Researcher: How does a small helical protein grip a surface made largely of oily helices, with exposed methionines and tryptophans and polar groups at the edges? That is the problem posed by this bacterial acyl-CoA dehydrogenase family protein.

The target sequence is MNFDLTDDQQAFADTAKQFAEQELAPHAAKWDREHIFPKEVIQKAGELGFCSLYSPEDEGGMGLSRLDSSIIFEQLAMGCTTTTAMLTIHNMATWMVATWGTRAAKDKWCPSLVTGEK

The starting 68-residue minibinder is SSELLERELEEAIEEAERDPTDDSVLDLILNMAAVLEYLPDGNPPGEVKELFKRGFKAIDDYVERENN

Predicted structure:
Amino acid sequence: MNFDLTDDQQAFADTAKQFAEQELAPHAAKWDREHIFPKEVIQKAGELGFCSLYSPEDEGGMGLSRLDSSIIFEQLAMGCTTTTAMLTIHNMATWMVATWGTRAAKDKWCPSLVTGEK
Amino acid sequence: SSELLERELEEAIEEAERDPTDDSVLDLILNMAAVLEYLPDGNPPGEVKELFKRGFKAIDDYVERENN
Repeated sequence: MNFDLTDDQQAFADTAKQFAEQELAPHAAKWDREHIFPKEVIQKAGELGFCSLYSPEDEGGMGLSRLDSSIIFEQLAMGCTTTTAMLTIHNMATWMVATWGTRAAKDKWCPSLVTGEK
Repeated sequence: SSELLERELEEAIEEAERDPTDDSVLDLILNMAAVLEYLPDGNPPGEVKELFKRGFKAIDDYVERENN
């Protein structure tokens, strides 16, 4: 798997690992214990591209393959499995609207789904 | 289980049909995504496909209403 990554793909995977270590891992136990939804962290993840990994670039997504996206999710899950599960659903929501939505629905929802604001 | 996810999707559809807001439509979008992610090939079969048709209709109706 790692043998096939480009330098750019590896740099993005390293960014995901760093984000998980710095922004997810220190808080994961508290979020789980107190049933907290970490909205600001999800929005920061969106700014780094983690809410739109396999969504089409034409709609603002990162355009990764599902295989490359799974490598990114693996790095994020090292920090917090619950937050990563939320991101997998969010990624599917972004892709679903970007792929099957009408132009009006894409214009309404894709910008904020891509950024993690919604 | 898939049955629980489908029941939650039906409820989200009904809420978006009854009270269409940014919140109810977003909840519908997320519930549709959860069902889709559970499917092995990402292609909704039979009755799930009909739920998806209703869901997208509710989303589209809301957006159309906002644009008027």

Modeller: All structures and outcomes here are computed, so experiments might show something different. Replacements are always in the binder, and the residues they touch are the target's. The binder's second helix runs along the target from I89 to W109, and its third meets W100, T102 and K108. Each variant is compared with the reference, the best design so far.

Researcher: Take D22E/A33I/G42W. D22 pairs with K108 and rests on W109, A33 sits against M92 and A93, and loop residue G42 grazes W100. What happens to the strength of the complex?

Modeller: It is predicted to weaken greatly, and no reliable arrangement emerges. Branched isoleucine may not fit where alanine sat, though the other replacements could contribute.

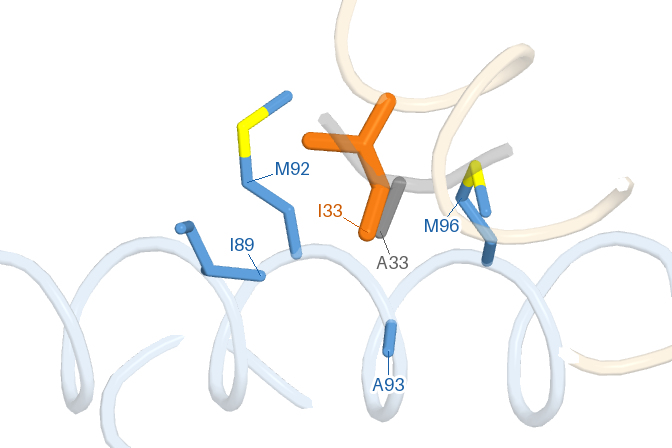
A33I near target I89, M92, A93 and M96, with the old side chain gray, the new one orange and target residues blue. Each close-up shows one of several predicted models, with close polar atoms joined by dashes; some don't hold up in repeat predictions, and the text doesn't count them.

Researcher: I29 lies against V97 and W109, while Y62 skims K108 and W109. How does binding shift with I29N/Y62F?

Modeller: Far downward in the prediction, with the placement uncertain. Putting a polar amide against those hydrophobic partners is a plausible cost.

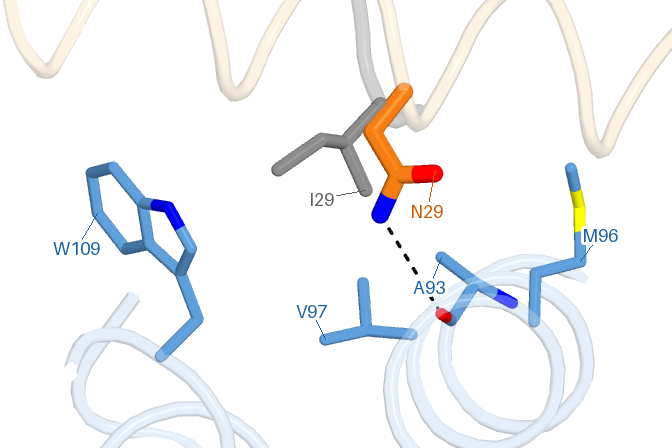
I29N beside target A93, M96, V97 and W109.

Researcher: In A33G/E37N/D41G, A33 meets M92 and A93, E37 hydrogen-bonds to T88 and touches I89 and M92, and D41 has no steady partner. Does binding go down?

Modeller: No, predicted binding rises greatly, and this becomes the reference. N37 keeps the glutamate's partners, G33 only brushes the target, binder A34 gains I89, and F52 moves from W100 to M96. Smaller side chains may let the helix settle closer, but no single replacement can be credited.

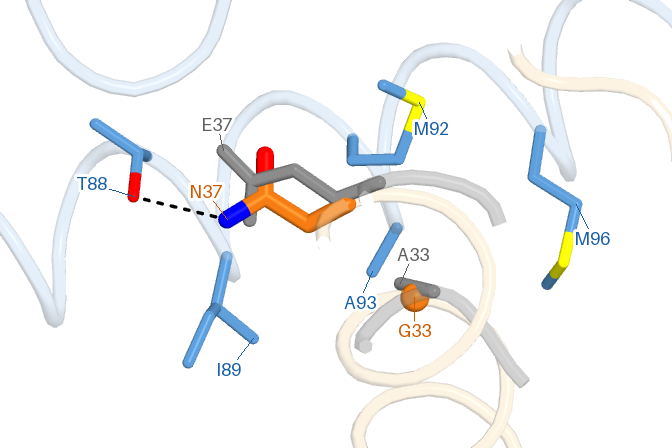
E37N and A33G near target T88, I89, M92 and A93.

Researcher: Any binding penalty from I29L/I59L/D60P? I29 contacts V97 and W109, I59 grazes A105 and W109, and D60 hydrogen-bonds to T102.

Modeller: Yes, a large predicted one, without a dependable structure. Proline cannot make aspartate's side-chain hydrogen bond and may distort the third helix.

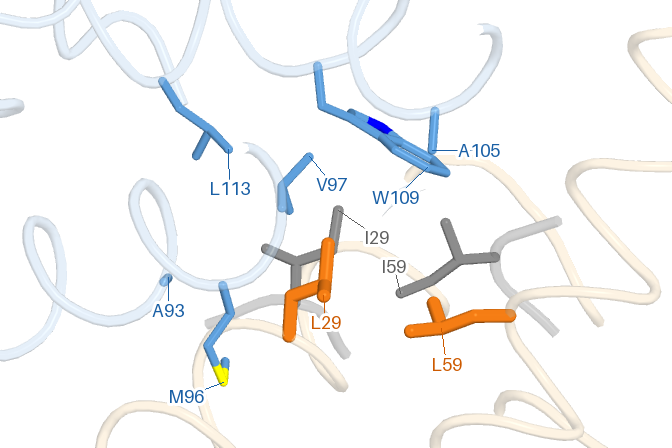
I29L and I59L near target V97, A105, W109 and L113.

Researcher: V25 touches W109, I29 touches V97 and W109, and F56 covers M96 and W100. How does V25Y/I29L/F56W stack up against the reference?

Modeller: Far behind in modelled binding. The old partners remain and W56 adds V97 and G101, but D60 loses its bond to T102, and V63 trades K108 for A105. The added bulk may displace the third helix.

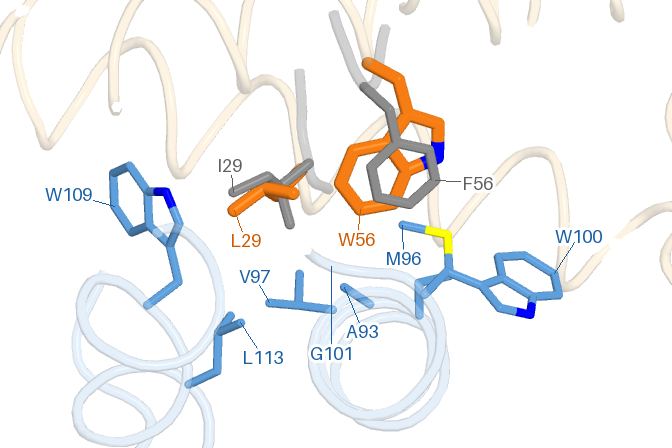
I29L and F56W near target M96, V97, W100 and W109.

Researcher: What does A34I/F52Y/F56W do to the complex? A34 rests on I89, F52 on M96, and F56 on M96 and W100.

Modeller: It is expected to weaken it greatly. I34 keeps I89 and W56 again reaches V97 and G101, but Y52 hardly meets M96 and N37 loses T88. Larger residues here seem to cost anchoring elsewhere.

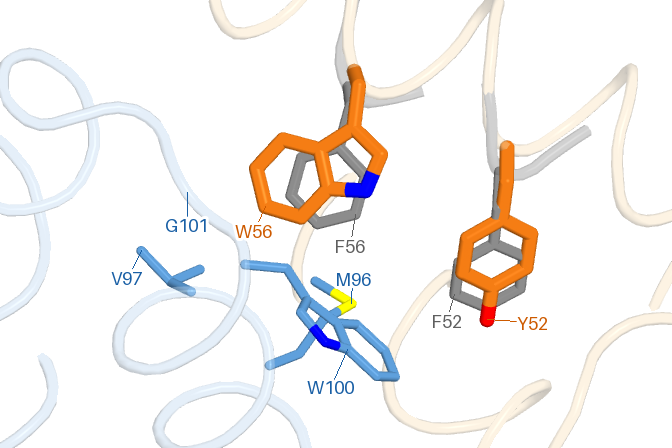
F56W and F52Y near target M96, V97, W100 and G101.

Researcher: How does binding shift with V25I/G42L/D60Y? V25 leans on W109, G42 skims W100, and D60 bonds to T102.

Modeller: The prediction falls steeply and gives no trustworthy placement. Tyrosine may be too large for the short polar link to T102, though it is not tested alone.

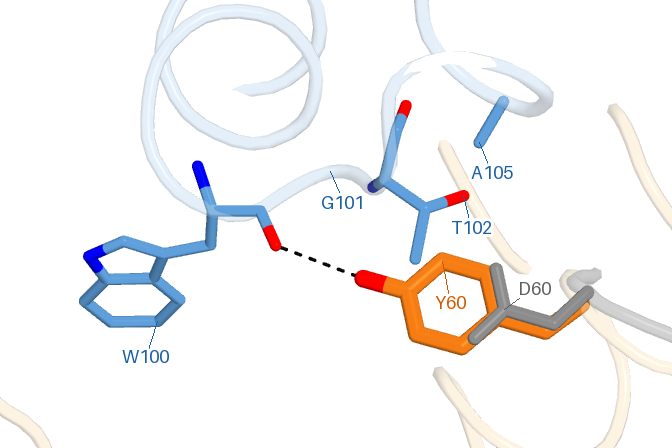
D60Y beside target W100, G101, T102 and A105.

Researcher: A34 touches I89, and N37 bonds to T88 while meeting I89 and M92. Does A34Y/N37R lower binding?

Modeller: Yes, predicted binding goes down. Y34 keeps I89, but R37 loses both that contact and the hydrogen bond. Arginine's long chain probably cannot place its polar end as asparagine does.

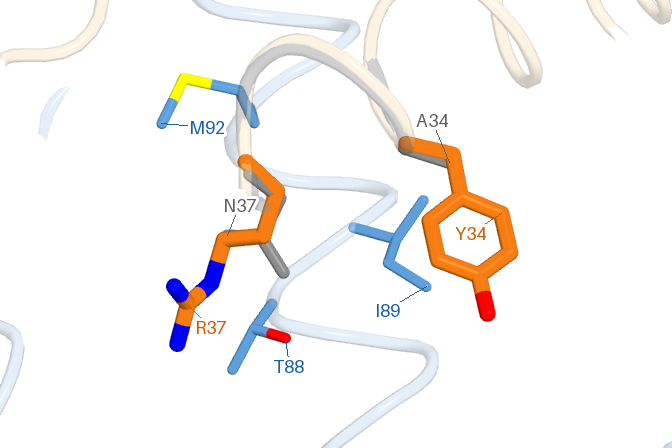
N37R and A34Y beside target T88, I89 and M92.

Researcher: Any penalty from L30A/G42L/F52H? L30 brushes I89, H90 and A93, G42 brushes W100, and F52 lies on M96.

Modeller: Yes, a heavy computed penalty. L42 reaches target R66, M92 and W95, but A30 loses H90 and H52 only skims M96. Thinner hydrophobic packing, or losing a flexible glycine, may outweigh the new contacts.

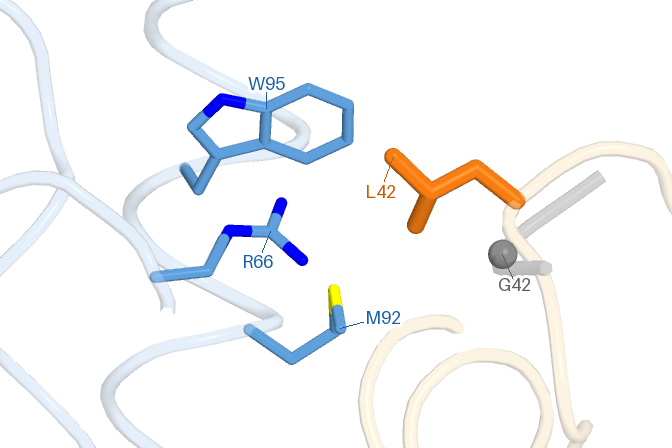
G42L beside target R66, M92 and W95.

Researcher: How does I29V/L36M/F56L compare? I29 meets V97 and W109, L36 meets M92, M96 and W100, and F56 shares M96 and W100.

Modeller: It is predicted to fall far behind, with no well-defined complex. All the new residues are hydrophobic, which suggests that shape matters as well as oiliness.

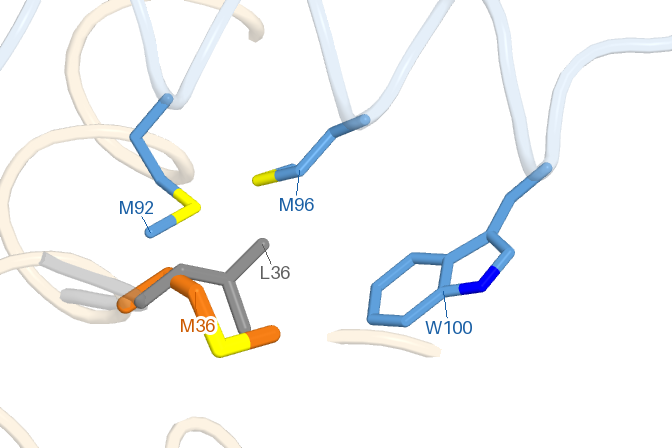
L36M near target M92, M96 and W100.

Researcher: What does D22T/L30I/I59V do to binding strength? D22 pairs with K108 and touches W109, L30 grazes I89, H90 and A93, and I59 grazes A105 and W109.

Modeller: It weakens it greatly in the prediction. The light contacts persist and T22 keeps W109, but the salt bridge disappears. That may contribute, as may the poorer helix-forming tendency of side chains branched near the backbone.

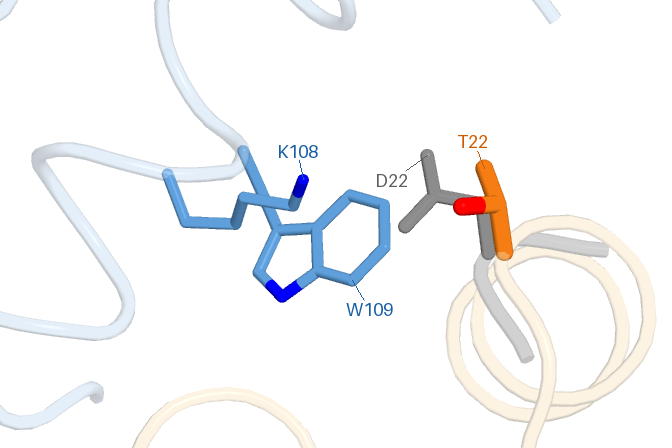
D22T beside target K108 and W109.

Researcher: L30 still skims I89, H90 and A93, and Y62 now rests on W109. Which way does L30M/Y62W shift binding?

Modeller: Upward, as modelled, and both replacements enter the reference. M30 settles against H90, while W62 only brushes K108 and W109. Methionine's flexible reach may help, but its share is not isolated.

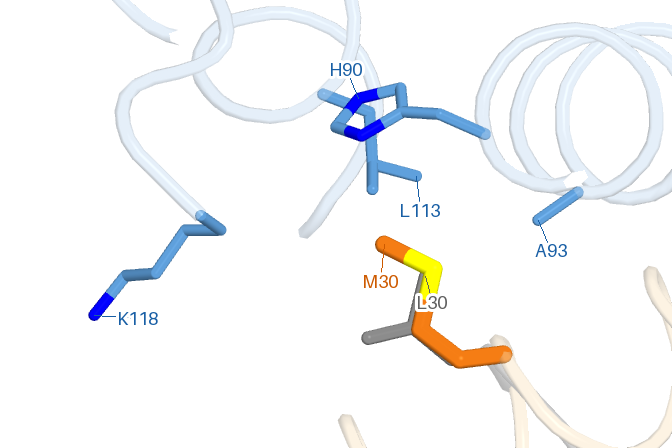
L30M near target H90, A93, L113 and K118.

Researcher: Does binding drop with L4Y/L26A/W62Y? L4 has no steady partner, L26 touches W109 and K118, and W62 brushes K108 and W109.

Modeller: No, it is predicted to stay about level, so the reference stands. A26 keeps W109 and Y62 rests there too, while Y4 finds no steady partner. Binder D23 pairs with K118, I29 gains L113 and M30 gains A93, perhaps offsetting the lost leucine packing.

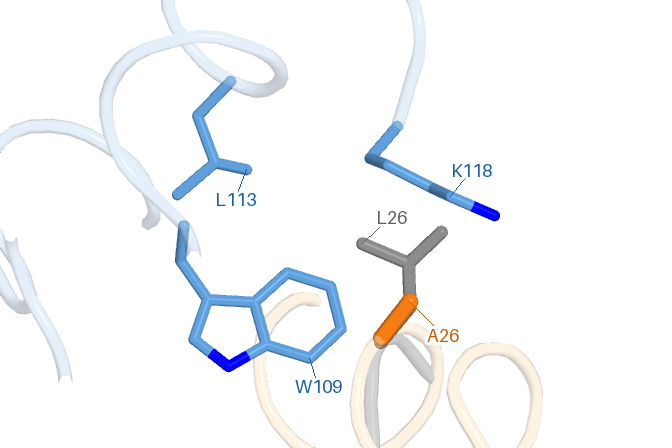
L26A near target W109, L113 and K118.

Researcher: Any penalty from I29M/G33I? I29 sits on V97 and W109, and G33 lightly touches I89, M92, A93 and M96.

Modeller: Yes, a large predicted one, and the arrangement becomes uncertain. Both variants with isoleucine at 33 behave this way, suggesting little room there.

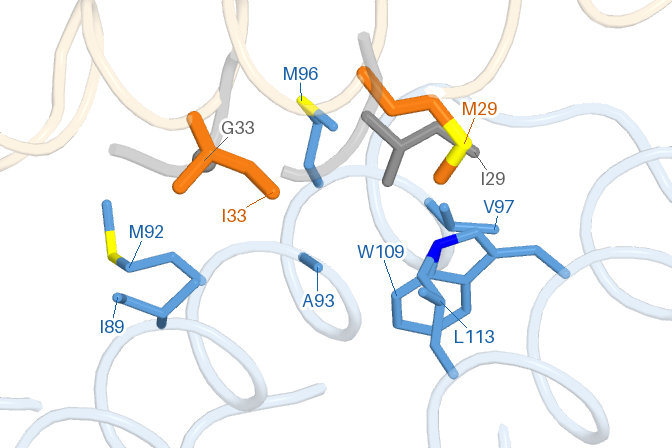
I29M and G33I near target M92, A93, V97 and W109.

Researcher: How does I29F/N37Y stack up? I29 contacts V97 and W109, and N37 bonds to T88 beside I89 and M92.

Modeller: Far behind in computed binding, with no credible placement. Aromatic rings may crowd positions that suit more compact residues.

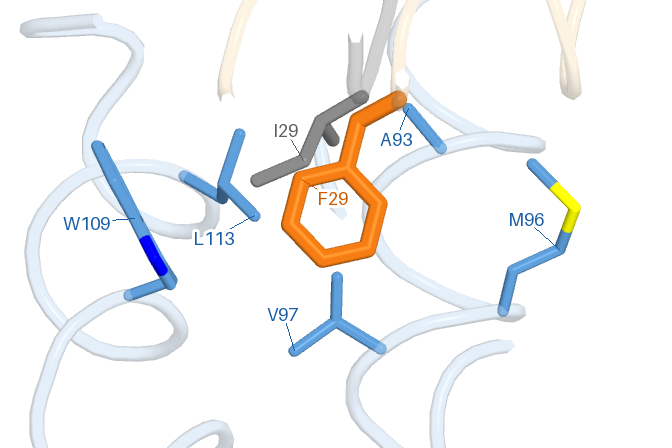
I29F near target A93, M96, V97 and W109.

Researcher: In L26A/P40G/P45E, L26 touches W109 and K118, and neither loop proline has a steady partner. What happens to the complex?

Modeller: It is predicted to strengthen, and all three replacements join the reference. A26 keeps W109, D23 again pairs with K118, and I29 gains L113. G40 grazes target R66 and M92, while E45 has no steady contact. The earlier L26A variant was level, so a freer loop may help, although that variant also changed other positions.

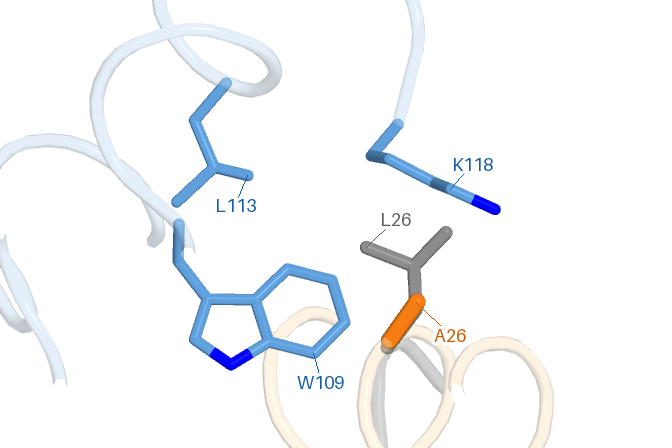
L26A beside target W109, L113 and K118.

Researcher: Neither S24 nor Y38 steadily touches the target. Does binding shift with S24T/Y38A?

Modeller: Not appreciably in the prediction, and the reference stays. The new residues also lack steady partners, which probably explains it.

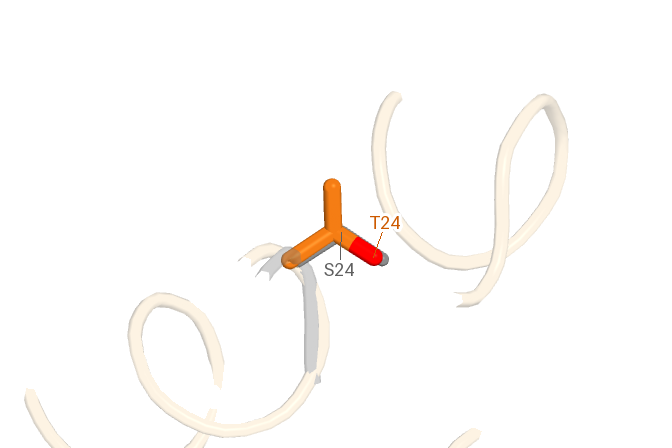
S24T, with no target residue close enough to be drawn.

Researcher: Does A34I/L36A/G41F lower binding? A34 meets I89, L36 spans M92, W95, M96 and W100, and G41 skims M92.

Modeller: Yes, predicted binding drops greatly. I34 keeps I89 and F41 reaches M92 and W95, but A36 retains only M92. D22 leaves W109, M30 leaves H90, and the D23 salt bridge breaks. Small gains along the third helix apparently cannot make up for these losses.

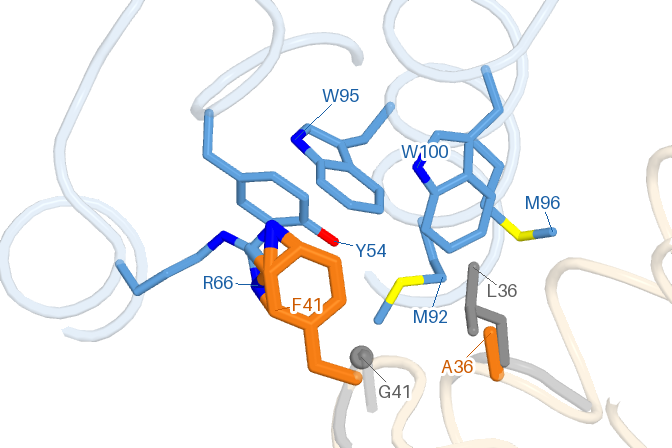
L36A and G41F near target M92, W95, M96 and W100.

Researcher: Which design comes out best?

Modeller: The one carrying L26A/L30M/A33G/E37N/P40G/D41G/P45E/Y62W. Its interface is confidently modelled, and its predicted binding is far better than the start's.

Its sequence is SSELLERELEEAIEEAERDPTDDSVADLIMNMGAVLNYLGGGNPEGEVKELFKRGFKAIDDWVERENN

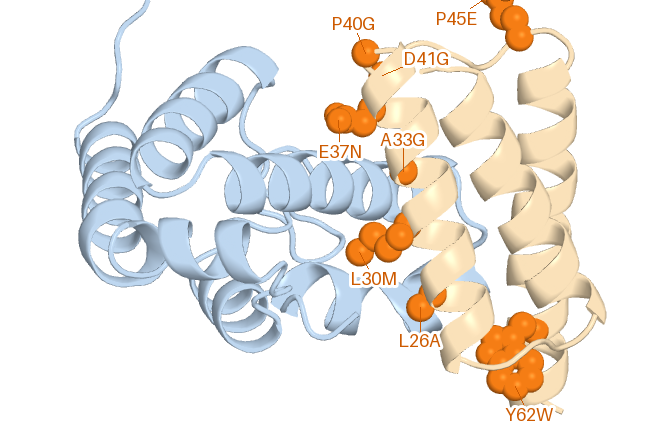
The final complex, with the target pale blue, the binder pale orange and side chains that differ from the start as orange spheres.

Researcher: What does this target want from a binder?

Modeller: The predictions favor a closely fitted hydrophobic center: binder I29 against target V97, W109 and L113, with V25 also on W109, and M32, L36, F52 and F56 around M96. L36 and F56 also cover W100, and M30 reaches H90. They favor small residues at 26, 33 and 34, and tolerate glycines in the loop.

At the edges they favor short polar side chains, N37 for target T88 and D60 for T102, and acids facing the lysines, with binder D22 and E66 at K108 and D23 at K118.

They disfavor replacing I29, adding bulk at 33, 34, 42 or 56, trimming L36, and giving up the polar anchors. Since every variant combines replacements, these preferences are inferences from recurring patterns and contacts.